Mutants of a nanobody designed against an Acinetobacter DUF1311 domain-containing protein

Target sequence: MKKQTWTLLCLSLFLSTLSYAETTKLTQAQYDQKMAEYTATVNSTKTVLDAKDNPATATEMKTAFCQRMDAYHQIAALSKANIELSTASVMLMVANRYLDQQEKSLTDAGMNESAFCPTAKALNVEDTK

Starting nanobody (VHH) sequence: EVQLLESGGGEVQPGGSLRLSCAASGFTFGRYTMSWYRQAPGKQREWVSVIAMFDATGYAESVKGRFTISRDNAKNTLYLQMSSLRAEDTAVYYCAKNGLGSLRVIESAVDYWGQGTLVTVKP

In silico complex, binder last:
Amino acid sequence: MKKQTWTLLCLSLFLSTLSYAETTKLTQAQYDQKMAEYTATVNSTKTVLDAKDNPATATEMKTAFCQRMDAYHQIAALSKANIELSTASVMLMVANRYLDQQEKSLTDAGMNESAFCPTAKALNVEDTK
Amino acid sequence: EVQLLESGGGEVQPGGSLRLSCAASGFTFGRYTMSWYRQAPGKQREWVSVIAMFDATGYAESVKGRFTISRDNAKNTLYLQMSSLRAEDTAVYYCAKNGLGSLRVIESAVDYWGQGTLVTVKP
Repeated sequence: MKKQTWTLLCLSLFLSTLSYAETTKLTQAQYDQKMAEYTATVNSTKTVLDAKDNPATATEMKTAFCQRMDAYHQIAALSKANIELSTASVMLMVANRYLDQQEKSLTDAGMNESAFCPTAKALNVEDTK
Repeated sequence: EVQLLESGGGEVQPGGSLRLSCAASGFTFGRYTMSWYRQAPGKQREWVSVIAMFDATGYAESVKGRFTISRDNAKNTLYLQMSSLRAEDTAVYYCAKNGLGSLRVIESAVDYWGQGTLVTVKP
């Protein structure tokens, strides 16, 4: 009786874990679509952040910086949750390298991302970070 | 073509204040992260303060609460307001411009330096 109950609990916990993975699990097509959307967001920030002659305001540069950071956070979170999918390990590695470099730069300067970027209500997918 | 010209250094008593200025030319001033560095006699040059292209500011722990970085984009001028000065703040202070897109507070991220201005804090 108790052994059967423990066996069922182990199976339930395992199935529950798989169910949570499925709520964050994407098909390859869904993953590719999300990666394309976040990559497009990153590319849209280049004209503001990376162009030496574009006369962007401080507010515009802050907005673009926070959009870029959020896009990389989303790339990292979805790629980690879907690590089996094609390109996911490479996308995770690229996103984490960028985020780690920015976190170090901000920390070394006595700053942090949450102080500047009000959209840090990230997806609860973040519980795998 | 890029020029950074510091001024405002001098002698001051402990607890005193100074305002350093850095007049900049030859680039789109507000687009770049700018920093102050300092070099005390016999020491390596060290980062003091940064202002990022979105006007966020940061400070080395040794100066936090005493120094304030700012800039005036209309005048292409970077400032360092120094207060509560101590003997250990005695150094040559350098204005620095980072390369495009860099927020790093390390010398390898700097593409142009000013000539320096001497700050001496005396008893």

The site on the DUF1311 protein was largely helical. In the starting model, binder R31 and L100 met the target's V48 to N54 segment, where a helix runs into a loop. Binder M53, F54, A56 and L103 lay against a patch formed by target M61, K62, F65 and F116, while binder W47, Y59 and V105 gathered around target D108 and A109.

All structures and binding effects reported here were computed, not measured. Each mutant was made from and compared with the reference, meaning the best design up to that point.

The CDR2 mutation F54L was predicted to make the binder hold the target less strongly. Binder F54 had rested against target M61, K62, F65 and F116, and the mutant could not be placed with confidence. Leucine is also hydrophobic, but probably covered this broad patch less well than an aromatic ring.

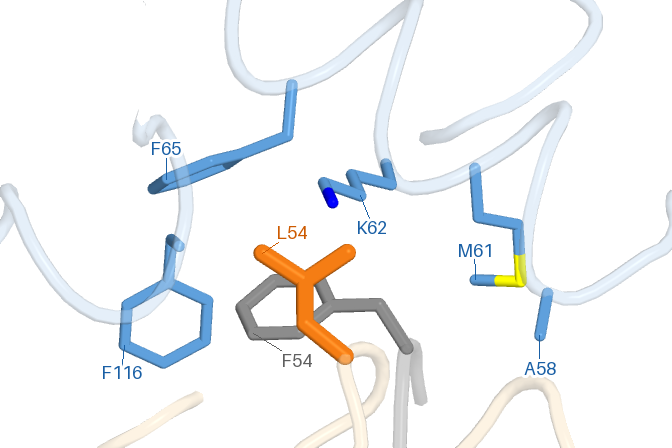
Binder F54L, with the old side chain in gray, the new one in orange and target A58, M61, K62, F65 and F116 in blue. Only one of the repeated predictions is pictured each time, with dashes for its possible hydrogen bonds; the text counts only contacts that most of the models share.

Together, A56D and R104S reduced predicted binding. Binder A56 had contacted target F116, whereas binder R104, in CDR3, only grazed target S105. The double mutant gave no reliable pose, and this comparison could not assign the loss to either mutation.

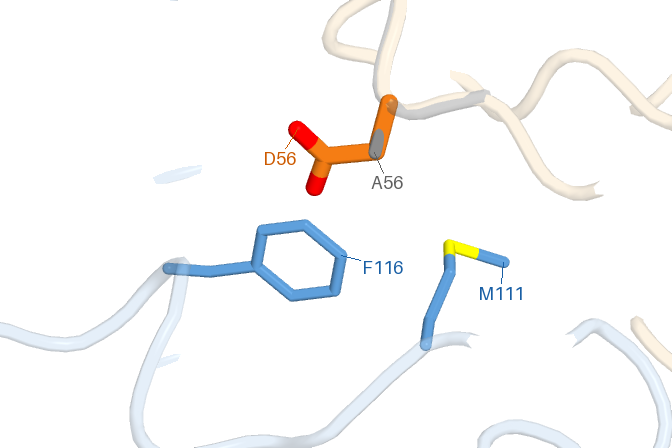
Binder A56D, overlaid on the reference pose, with target M111 and F116.

Adding R31S was expected to weaken binding. Binder R31, in CDR1, had hydrogen-bonded to the backbone of target V48, A51 and N54 and lain against N54 and M61. The mutant's position was uncertain, but serine is presumably too short to bridge these backbone groups.

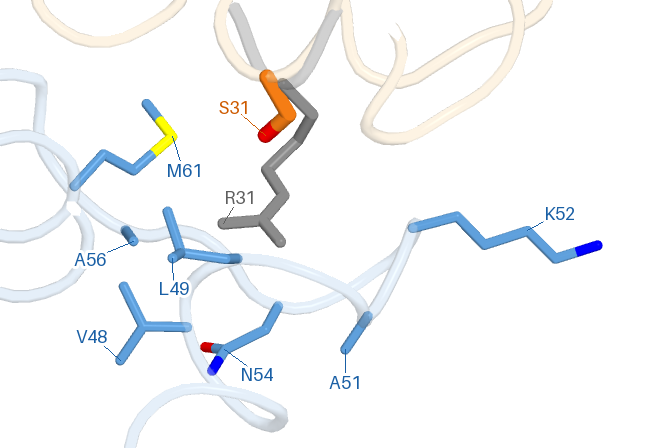
Binder R31S, overlaid on the reference pose, near target V48, A51, N54 and M61.

With R31Y introduced, the computed affinity fell, and no dependable model of the complex emerged. Tyrosine is large, but its single hydroxyl probably could not replace the several hydrogen-bond donors that arginine offered to the target backbone.

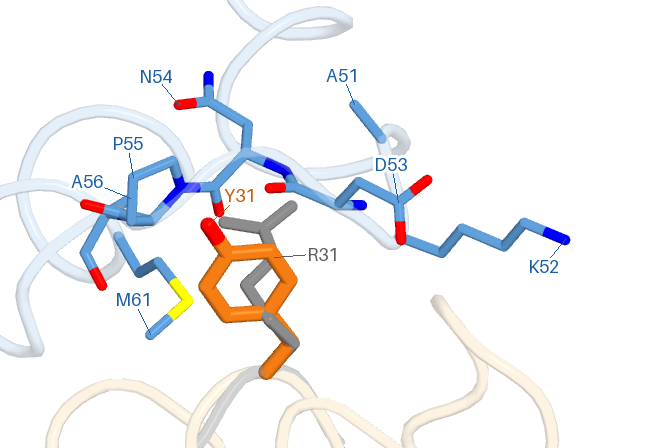
Binder R31Y, overlaid on the reference pose, near target A51, K52, N54 and M61.

Edited by G58P, the binder was predicted to bind less strongly. Binder G58 had only brushed target A109 and M111, and the mutant had no well-defined pose. Proline restricts the backbone and may have disturbed the neighbouring main-chain hydrogen bond between binder Y59 and target A109.

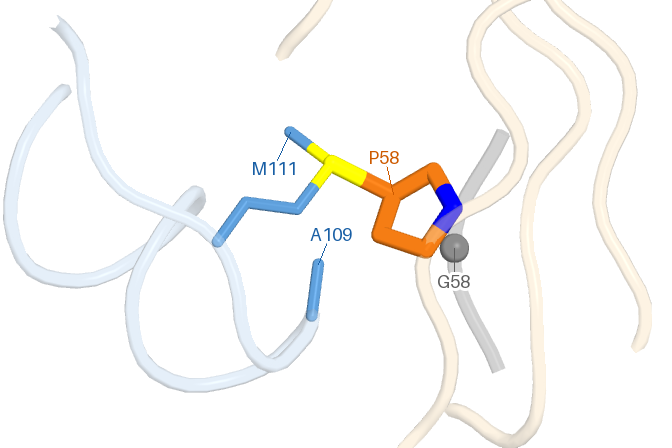
Binder G58P beside target A109 and M111.

At the same position, G58M reduced predicted binding and left the binder's placement unresolved. The two results suggested that there was little room for a side chain near target A109 and M111, or that the binder needed the backbone freedom of glycine.

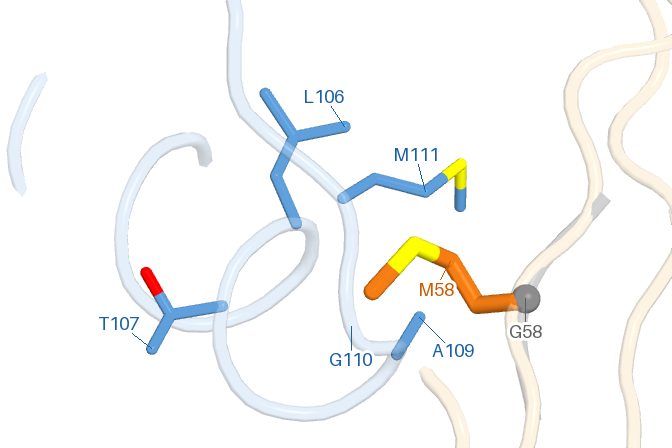
Binder G58M, overlaid on the reference pose, near target L106, A109 and M111.

Adding M53Y in CDR2 was expected to make binding much tighter. Methionine had contacted only target M61, whereas tyrosine reached both L49 and M61, although binder R31 no longer packed against target N54. The broad, rigid ring probably helped by spanning two hydrophobic side chains. This mutant replaced the starting design as the reference.

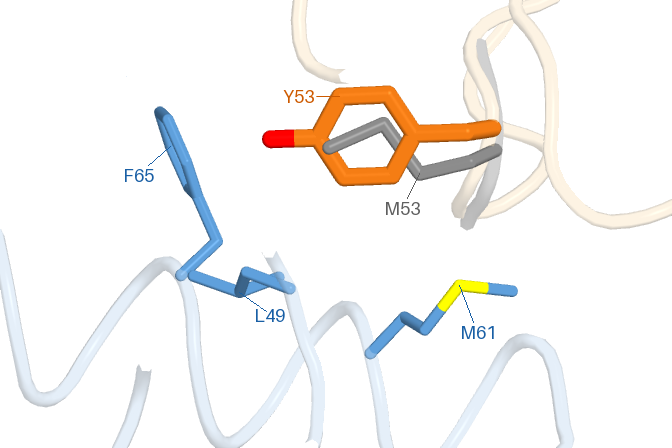
Binder M53Y with target L49, M61 and F65.

With Y32L introduced in CDR1, the modelled affinity fell sharply. Binder Y32 had made only marginal contact with target K52, so its contacts did not explain the size of the loss or the lack of a reliable pose. The ring may have supported the binder's own loops.

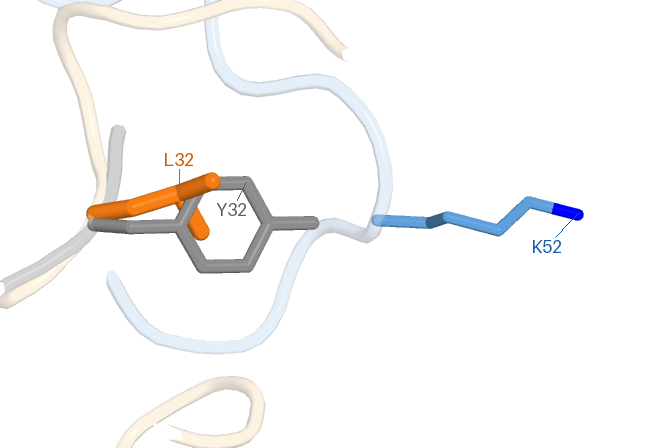
Binder Y32L beside target K52.

When edited by Y53P, the binder was predicted to bind far less strongly. Proline kept the contact with target M61 but did not reach L49. Binder D55 also lost its contact with target A58, while binder R31 regained its packing against target N54. Both methionine and proline thus missed L49 and fared much worse than tyrosine, supporting the inference that this contact mattered.

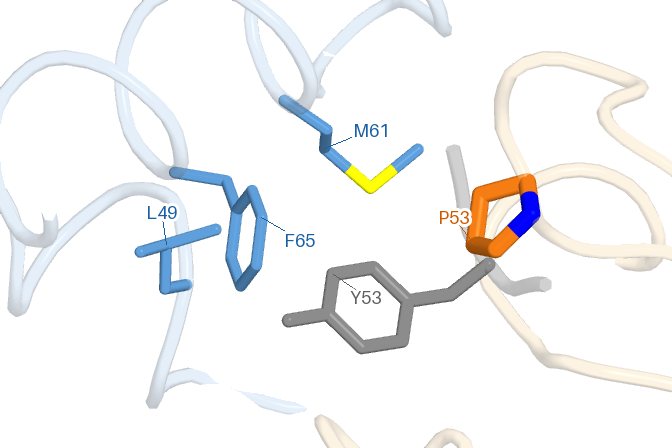
Binder Y53P with target L49, M61 and F65.

In combination, Y53M and L100K greatly reduced computed binding. Binder Y53 had spanned target L49 and M61, and binder L100, in CDR3, had lain against target D50 and K52. The new contacts could not be established. Because Y53M reversed a large gain, the effect of L100K itself remained unknown.

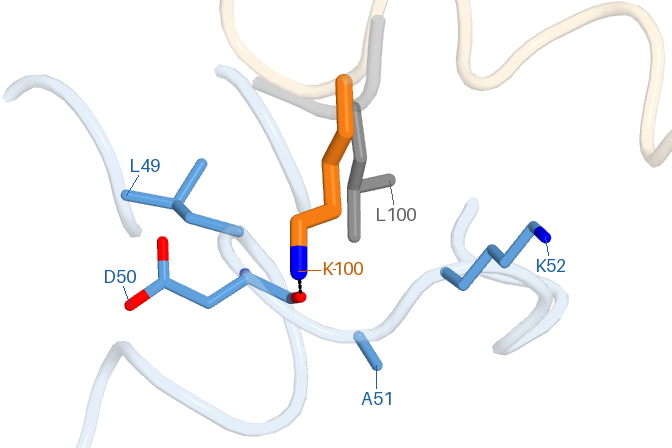
Binder L100K near target L49, D50, A51 and K52.

Adding R31L was expected to make binding much weaker, and the mutant had no trustworthy pose. A leucine side chain cannot form the hydrogen bonds that arginine made to the backbone of target V48, A51 and N54. Small polar, aromatic and aliphatic replacements had all done worse, suggesting a need for both the reach and the donor groups of arginine.

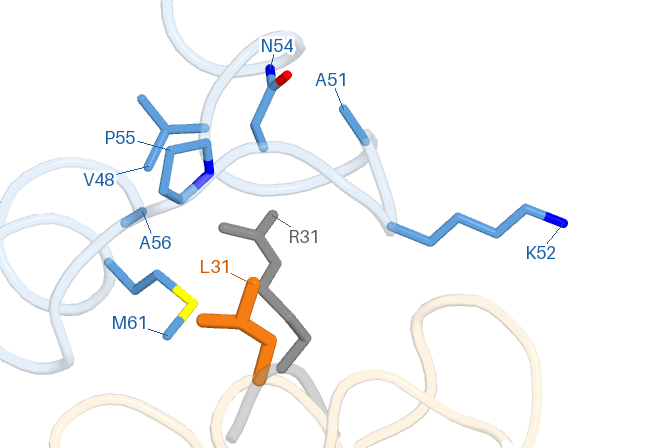
Binder R31L, overlaid on the reference pose, near target V48, A51, N54 and M61.

With D55N and V105W introduced, predicted affinity dropped steeply. Binder D55 had contacted target A58, and binder V105 had sat against target D108 and A109. The mutant could not be positioned reliably. Tryptophan may have been too bulky against that helix, or the aspartate's charge may have mattered, but the mutations were not tested separately.

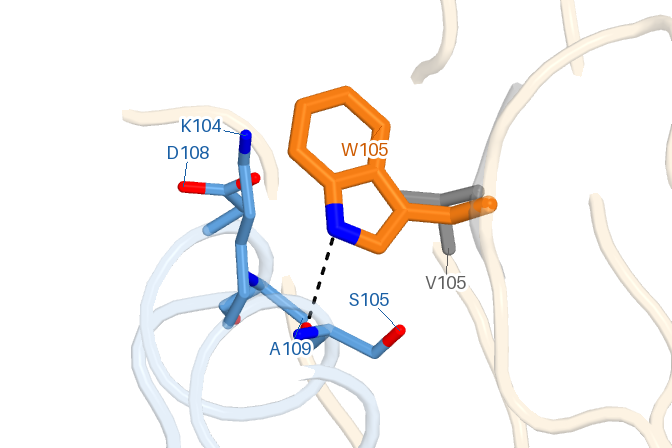
Binder V105W near target K104, S105, D108 and A109.

The mutation A56E was predicted to make the binder hold the target more strongly. In the M53Y reference, binder A56 only grazed target M111. Glutamate packed against target K62, M111 and F116 and formed a salt bridge with K62, although the backbone hydrogen bond between binder Y59 and target A109 was lost. Pairing charges at the edge of the hydrophobic patch plausibly outweighed that loss. The reference now carried M53Y and A56E.

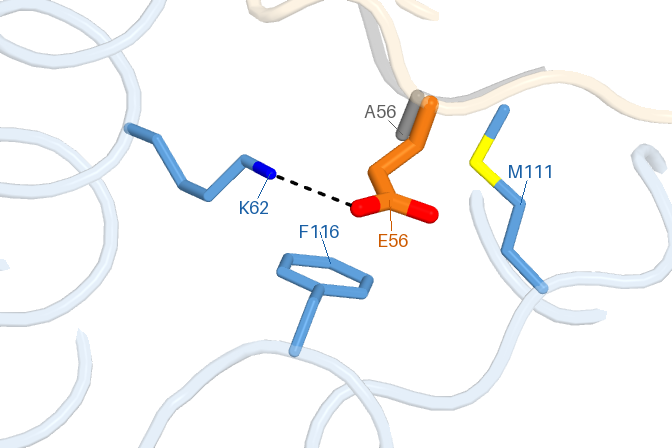
Binder A56E with target K62, M111 and F116.

In this binder, the CDR3 mutation I106R did not appreciably alter predicted binding. Isoleucine had no consistent contact with the target, and arginine only skimmed target K104, as might be expected of a peripheral position. The reference was kept.

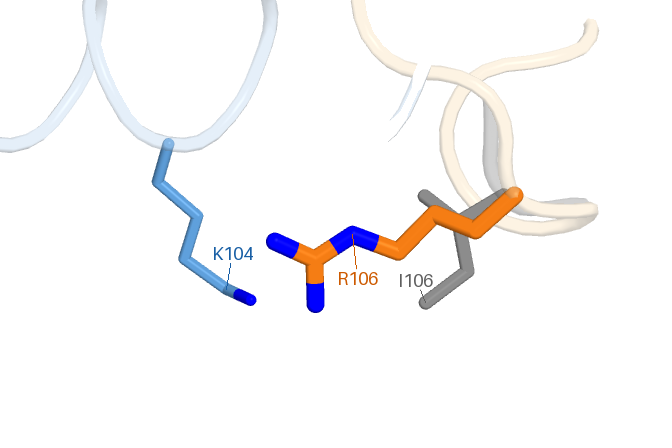
Binder I106R beside target K104.

Adding R104S was expected to leave binding about the same. Both side chains made only glancing contact with target S105, and a new hydrogen bond from binder R31 to the backbone of target L49 brought no evident benefit. The reference was again kept. The result pointed to A56D as the likelier cause of the earlier loss with A56D and R104S, perhaps because aspartate has less reach toward target K62 than glutamate, although the backgrounds differed.

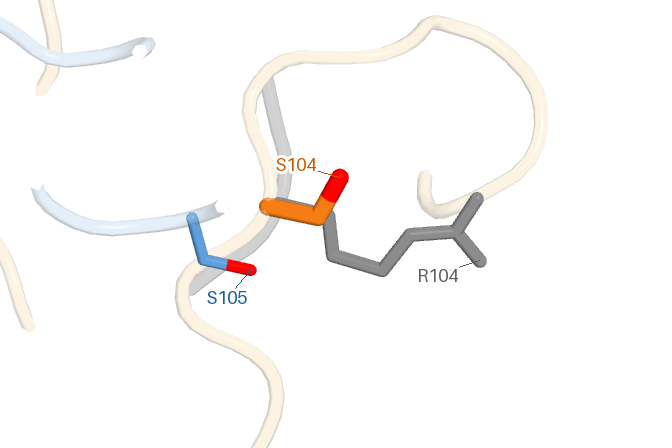
Binder R104S beside target S105.

With R104S and I106R introduced together, the computed affinity rose, and this mutant became the reference. Binder S104 still only brushed target S105, binder R106 lightly touched target D108, and binder E56 stopped packing against target M111. These contacts did not explain why two individually neutral mutations helped as a pair. Shifting a positive charge along CDR3 toward the acidic D108, without raising the net charge, was one possibility.

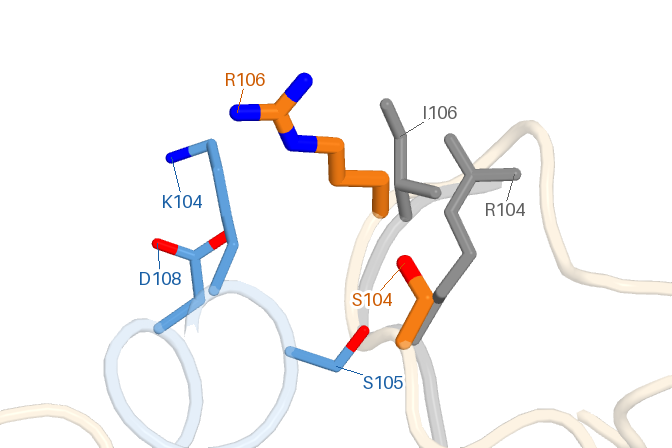
Binder R104S and I106R with target K104, S105 and D108.

The best design overall carried M53Y, A56E, R104S and I106R. It ranked far above the starting design, and its interface was predicted with confidence.

Final nanobody sequence: EVQLLESGGGEVQPGGSLRLSCAASGFTFGRYTMSWYRQAPGKQREWVSVIAYFDETGYAESVKGRFTISRDNAKNTLYLQMSSLRAEDTAVYYCAKNGLGSLSVRESAVDYWGQGTLVTVKP

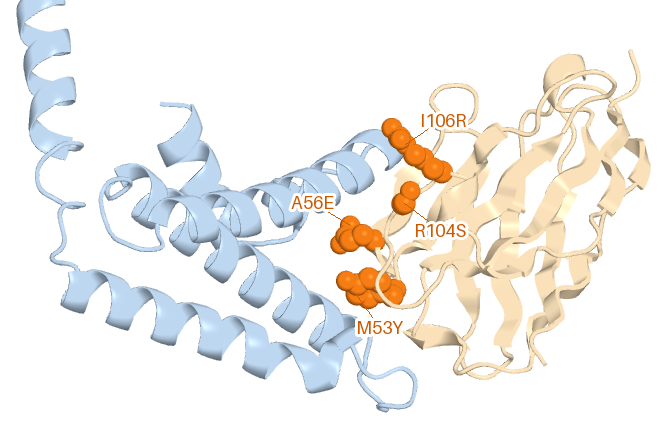
The whole final complex, with the target in pale blue, the binder in pale orange and the side chains that differ from the start as orange spheres.

Against this target, the predictions favored arginine at binder position 31 to hydrogen-bond with the backbone of target V48, A51 and N54. They also favored two aromatic residues in CDR2, with Y53 spanning target L49 and M61 and F54 covering target M61, K62, F65 and F116. Beside these, glutamate at binder position 56 paired with target K62. In CDR3, serine at 104 and arginine at 106 were favored only together. The final model also included a hydrogen bond from binder T28 to target D53 and packing by binder W47, D55, L100, L103 and V105, none of which was mutated alone.

The predictions argued against serine, tyrosine or leucine at binder position 31, against giving up the aromatic rings at 32, 53 or 54, and against proline or methionine in place of G58. A56D, L100K, D55N and V105W appeared only in double mutants with weaker predicted binding, so the case for avoiding each was less certain.